# Side-chain changes in a minibinder against diaminopimelate epimerase

The target is diaminopimelate epimerase from the Brucella/Ochrobactrum group, possibly a single domain of the enzyme. The site comprises its N-terminal strand and the neighbouring strands and loops.

Target sequence: MAVTLLHGTGNLICDGVDVGGVEFSIASPEDGPDVTRRGKVWGNKAAVAAAMNATKTELAVPESGGLLLLDIQEQDRDGGALFTVLQPATV

Starting 63-residue binder: QFINMTFSVEDAVEVAKEIGKPVEMNTADEVIDFILNMEGPETPREFIKALKRHVEKKKALAQ

The predicted pose of the binder on its target:
Amino acid sequence: MAVTLLHGTGNLICDGVDVGGVEFSIASPEDGPDVTRRGKVWGNKAAVAAAMNATKTELAVPESGGLLLLDIQEQDRDGGALFTVLQPATV
Amino acid sequence: QFINMTFSVEDAVEVAKEIGKPVEMNTADEVIDFILNMEGPETPREFIKALKRHVEKKKALAQ
């Protein structure tokens, strides 16, 4: 029915190291029992390449003030990386 | 530069047609696939800007 979209710029943090700024889009269905946020980062080939090779990749989003843990899925032809946003451990 | 919006599947279909990339989409997941798999670095920006205009225009007309 509806989609929520976040779009902007942020920084990729790979294994604790800021590897540079990227553009991102993150989208999810507005409602649903198993809402998984999916996204893409692009616009900085070196940063994306580092993310593809890292053990732990996070995206810093200045407007939200937080870090999103990313599960990098694949790289597309334009050199962007597709991901899902991992939920924090249940506590 | 930072965009955070909610829009319908129908909104996305209308805007996709407007930018010359008409596609049949019936679910939120199909819309998400379309947005994330767009070719080229400029096309996602153009789609997102057009979508924002479309959503804002609909809000203005509803008032």

The binder's first strand pairs with target V3, L5 and H7 through backbone hydrogen bonds. Its second helix lies against target V3, P29 and R38, and its third reaches target L5, H7 and E23. Each variant is made from the reference, the best design so far, and compared with it. All structures and binding outcomes here are computed predictions, not measurements.

Variant 1. For binding to the target, E39R is predicted to be inconsequential. The binder's loop glutamate only grazes target R77 and D78, and arginine puts a like charge near R77. Binder P44 gains contact with target W42, but the reference stays.

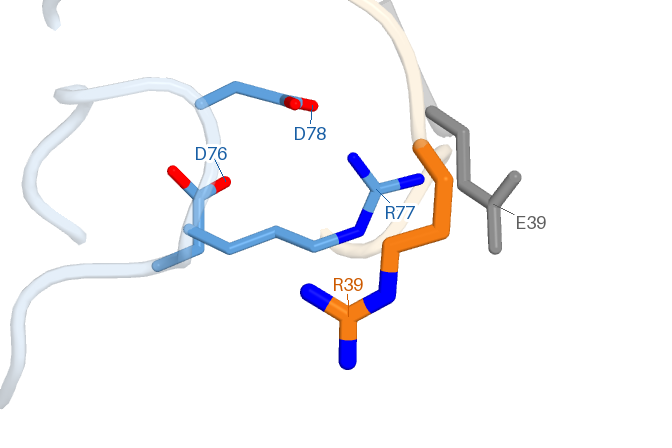
E39R is shown with the old side chain in gray, the new one in orange, and target D76, R77 and D78 in blue. Dashes in these pictures mark polar contacts in a single prediction; the description keeps to bonds found in a majority of the models.

Variant 2. Against the reference, F7W gives weaker predicted binding. Both rings rest on target V3 and L5, and the strand's backbone bond to V3 persists. The contacts do not explain the loss, though the larger indole may fit less well.

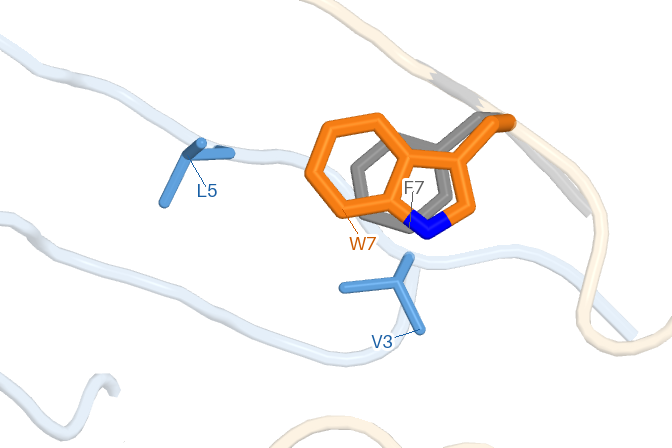
F7W is shown with target V3 and L5.

Variant 3. A28V+R45Y is set against the reference, and its computed binding is indistinguishable. In the second helix, valine extends contact from target P29 to M1 and V3. Tyrosine gives up the third helix's salt bridge to target E23, and binder V9 stops packing against target M1, so gains and losses may cancel.

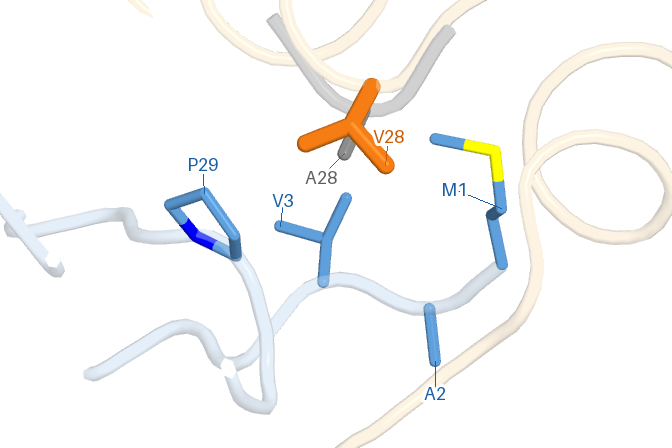
A28V is shown with target M1, A2, V3 and P29.

Variant 4. E39M has little effect on predicted binding. Methionine lies against target R77, which the glutamate hardly reaches, and binder F2 picks up target L6. This added packing brings no evident advantage.

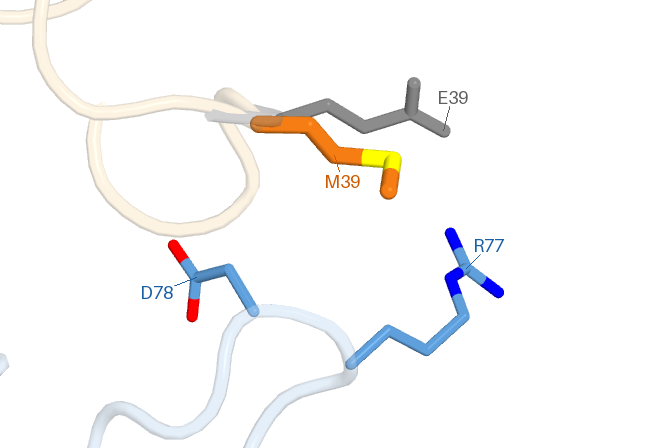
E39M is shown with target R77 and D78.

Variant 5. G40F and the reference are equivalent in modelled binding. The binder loop trades a backbone hydrogen bond to target D78 for ring contacts with target K40, W42 and D78, apparently an even exchange.

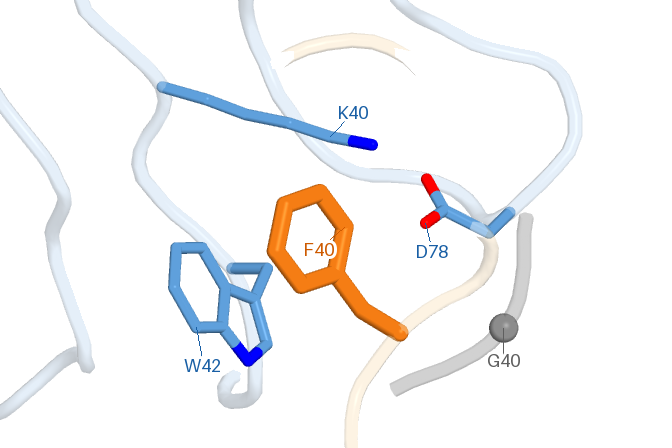
G40F is shown with target K40, W42 and D78.

Variant 6. N4Y+M5T is predicted to be inferior to the reference. Tyrosine keeps the contact with target L6 and adds T4, while threonine preserves the backbone bond to target L5. These strand contacts do not account for the decline, and neither change can be blamed alone.

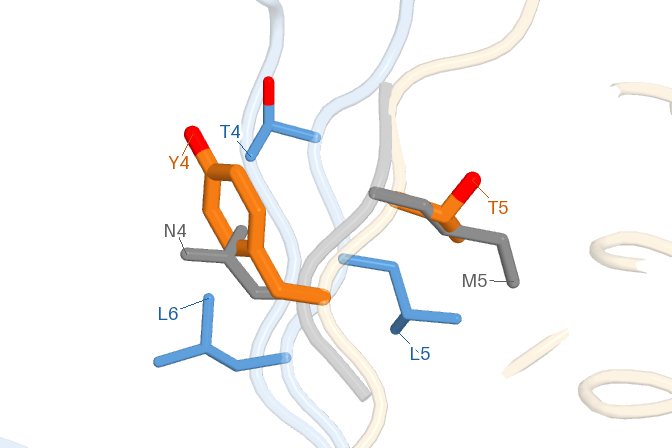
N4Y+M5T is shown with target T4, L5 and L6.

Variant 7. F2I is computed to be inconsequential for binding. Near the binder's N-terminus, phenylalanine touches target F24 and E63, whereas isoleucine touches L6, G8 and F24. One set of largely nonpolar contacts seems to substitute for the other.

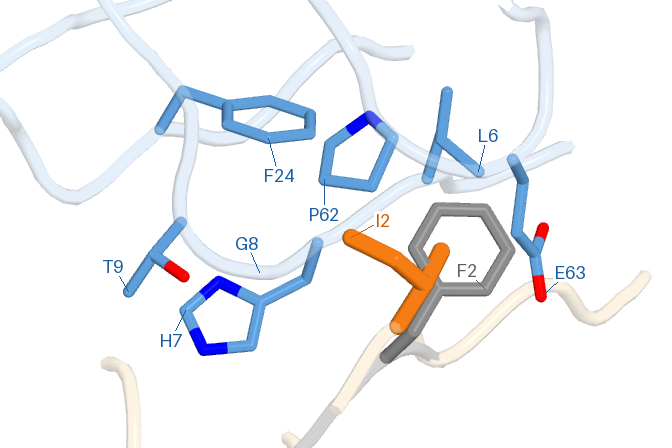
F2I is shown with target L6, G8, F24 and E63.

Variant 8. Relative to the reference, M5Y+R45H has equivalent predicted binding. Tyrosine retains the backbone bond to target L5, and histidine replaces the salt bridge to target E23 with a hydrogen bond, possibly an adequate substitute. The starting design remains the reference.

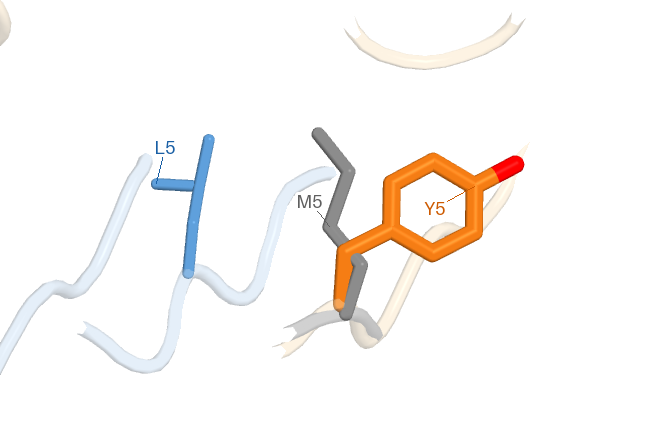
M5Y is shown with target L5.

Variant 9. P44R is compared with the reference, and its predicted binding is superior. The proline, in the third helix, has no consistent target contact. Arginine lies along target K40 and W42 and forms a salt bridge with D78, while binder P41 also meets target W42. These gains probably outweigh the nearby positive charge of target K40. P44R is carried forward.

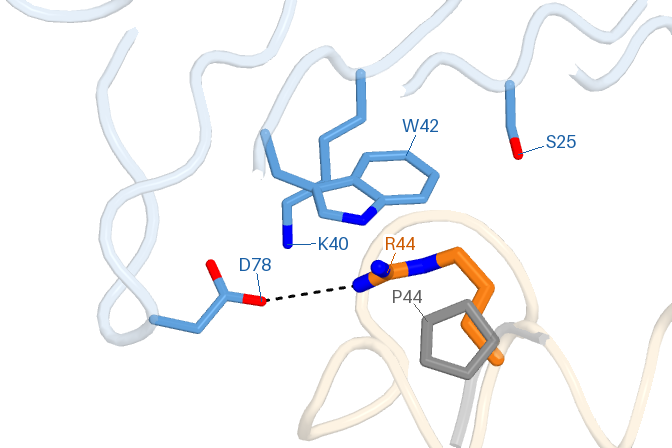
P44R is shown with target S25, K40, W42 and D78.

Variant 10. E39Q makes no appreciable difference to computed binding. The glutamate has no stable partner in this reference, and glutamine only brushes target D76, R77 and D78. The change is not kept.

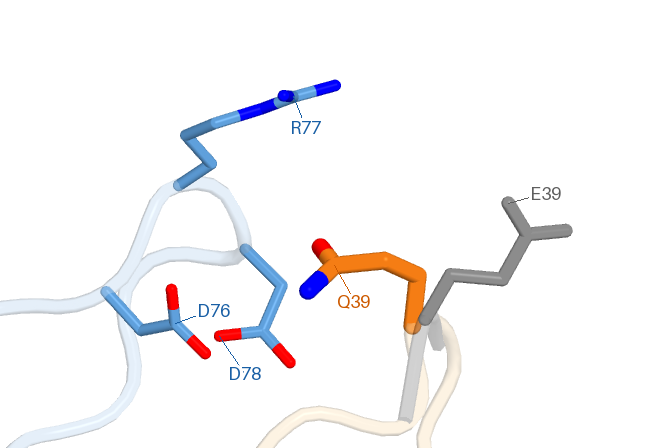
E39Q is shown with target D76, R77 and D78.

Variant 11. P41G is predicted to bind more strongly than the reference. Most of the proline's contact with target W42 disappears, but the backbone of adjacent binder G40 regains its hydrogen bond to target D78. Glycine's flexibility at the start of the third helix may let the loop settle into this position. P41G joins the reference.

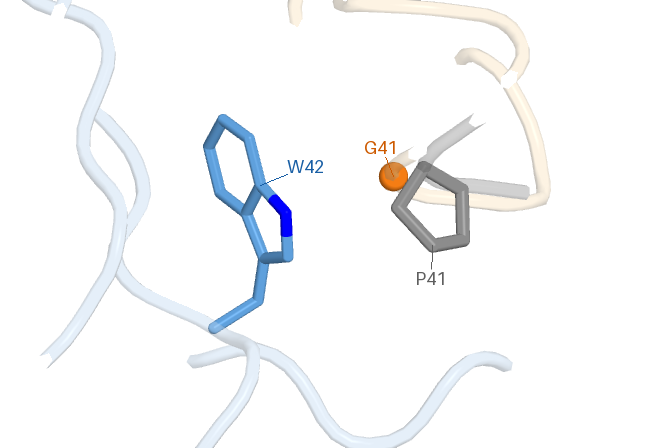
P41G is shown with target W42.

Variant 12. Set against the reference, I48F is far inferior in modelled binding. This third-helix position still contacts target L5 and H7. However, binder L36 and G40 lose their backbone bonds to target K40 and D78, respectively, and binder R44 no longer packs against target K40. The bulky ring plausibly shifts the helix and disturbs the neighbouring interface.

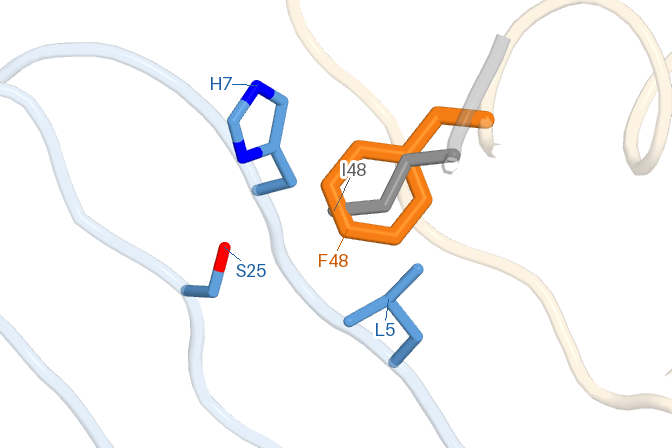
I48F is shown with target L5, H7 and S25.

Variant 13. G41D is predicted to harm binding. Aspartate makes fuller contact with target W42 but places a negative charge beside target D78. Repulsion may explain why D78 loses both its hydrogen bond with binder G40 and its salt bridge with binder R44. The bond from binder L36 to target K40 also goes.

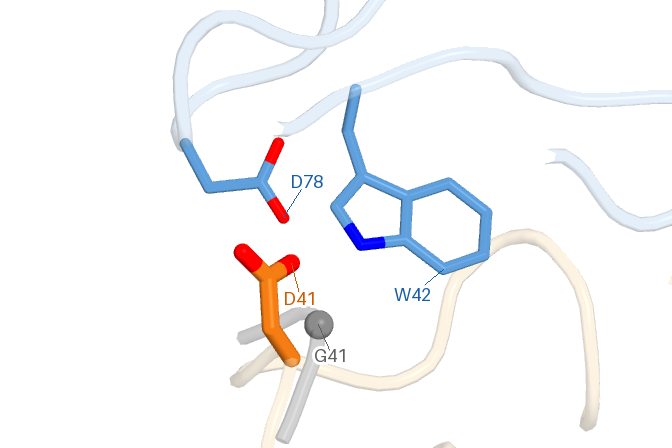
G41D is shown with target W42 and D78.

Variant 14. Versus the reference, F2W+E39S shows weaker computed binding. Tryptophan adds target L6, F24 and V61 to the existing E63 contact. Serine has no lasting partner and forfeits the salt bridge that binder E39 makes with target R77 in this reference. That loss may dominate, but the changes are not tested separately.

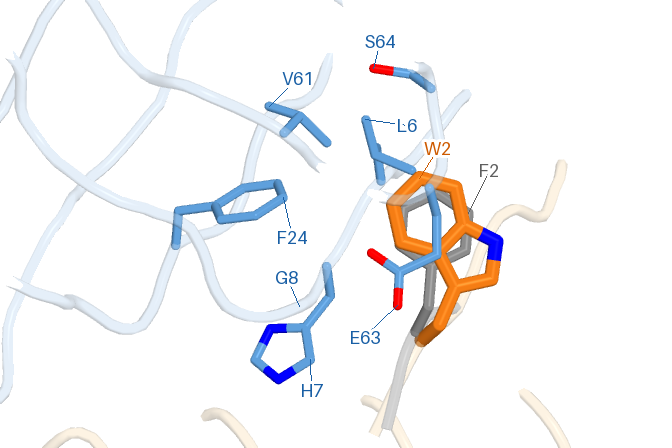
F2W is shown with target L6, F24, V61 and E63.

Variant 15. E10N+N37H cannot be distinguished from the reference in predicted binding. Binder position 10, in the first helix, stays off the interface. Position 37 skims target D76 and L82, and as histidine also R38 and K40, contacts probably too light to matter.

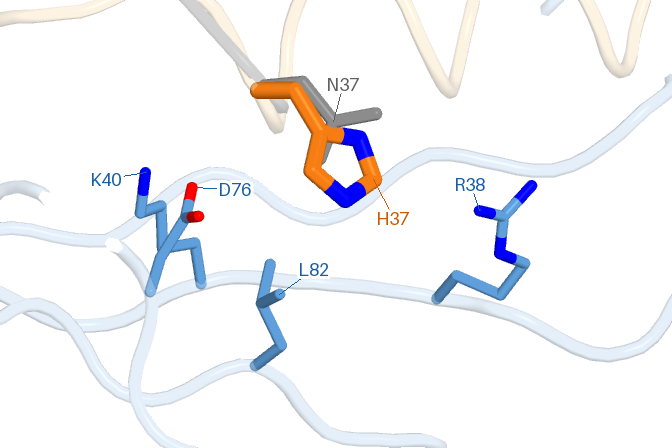
N37H is shown with target R38, K40, D76 and L82.

Variant 16. R45M+I48V is detrimental to modelled binding. Methionine loses the salt bridge to target E23 and most contact with H7, while valine still meets target L5 and H7. Variant 3 loses the same bridge without a net penalty, so the smaller side chain at binder position 48 may contribute, although neither change is isolated.

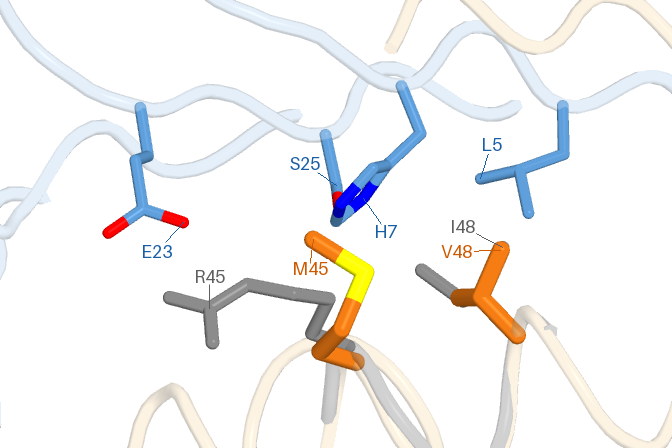
R45M+I48V is shown with target L5, H7, E23 and S25.

Variant 17. Against the reference, Q1S+E39Q gives stronger predicted binding. The binder's first residue remains marginal to target H7 and G8. Glutamine at position 39 exchanges the salt bridge with target R77 for hydrogen bonds to target D76 and the D78 backbone, and also rests against D78. These contacts are a plausible cause, but E39Q alone is neutral in variant 10, so the gain may depend on the intervening P41G or on Q1S. Both changes are kept.

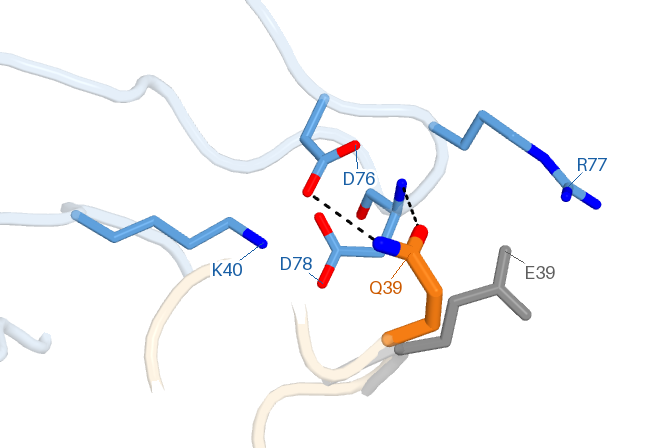
E39Q is shown with target K40, D76, R77 and D78.

Variant 18. F2M is compared with the reference, and its expected binding is indistinguishable. Methionine contacts target L6 and F24 in place of E63, again suggesting that this loop position has interchangeable packing options. The reference stands.

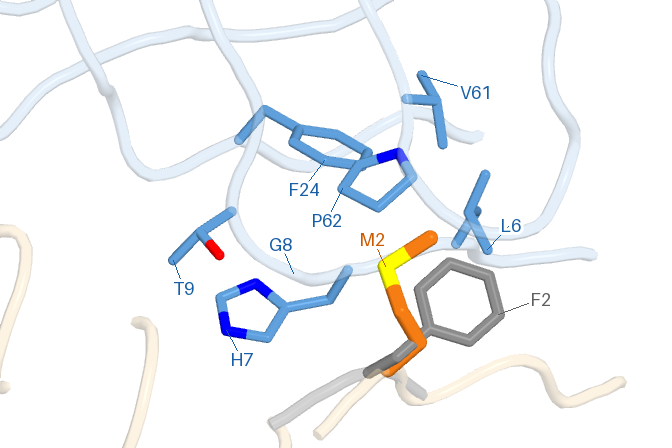
F2M is shown with target L6, F24 and neighbouring residues.

The best design is variant 17, which carries Q1S+E39Q+P41G+P44R. Its predicted binding is far better than that of the starting design, and its interface is modelled with confidence.

Final sequence: SFINMTFSVEDAVEVAKEIGKPVEMNTADEVIDFILNMQGGETRREFIKALKRHVEKKKALAQ

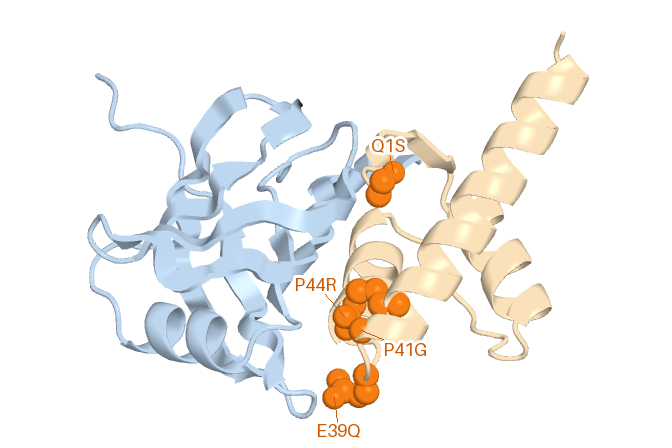
The final complex is shown with the target in pale blue, the binder in pale orange and the changed side chains as orange spheres.

The predictions favor a binder that pairs its strand with target V3, L5 and H7 and covers them with closely fitting nonpolar side chains, notably binder F7 and I48. The second helix supports this with nonpolar V31, I32 and L36, while binder D33 and R45 complement the charges of target R38 and E23. The predicted gains centre on target D78. They favor arginine at binder position 44, glycine at 41 and, in that setting and alongside S1, glutamine at 39. Binder position 2 accepts phenylalanine, isoleucine or methionine about equally. The predictions argue against a larger ring at binder position 7, an acid at 41 and, most of all, an aromatic side chain such as phenylalanine at 48.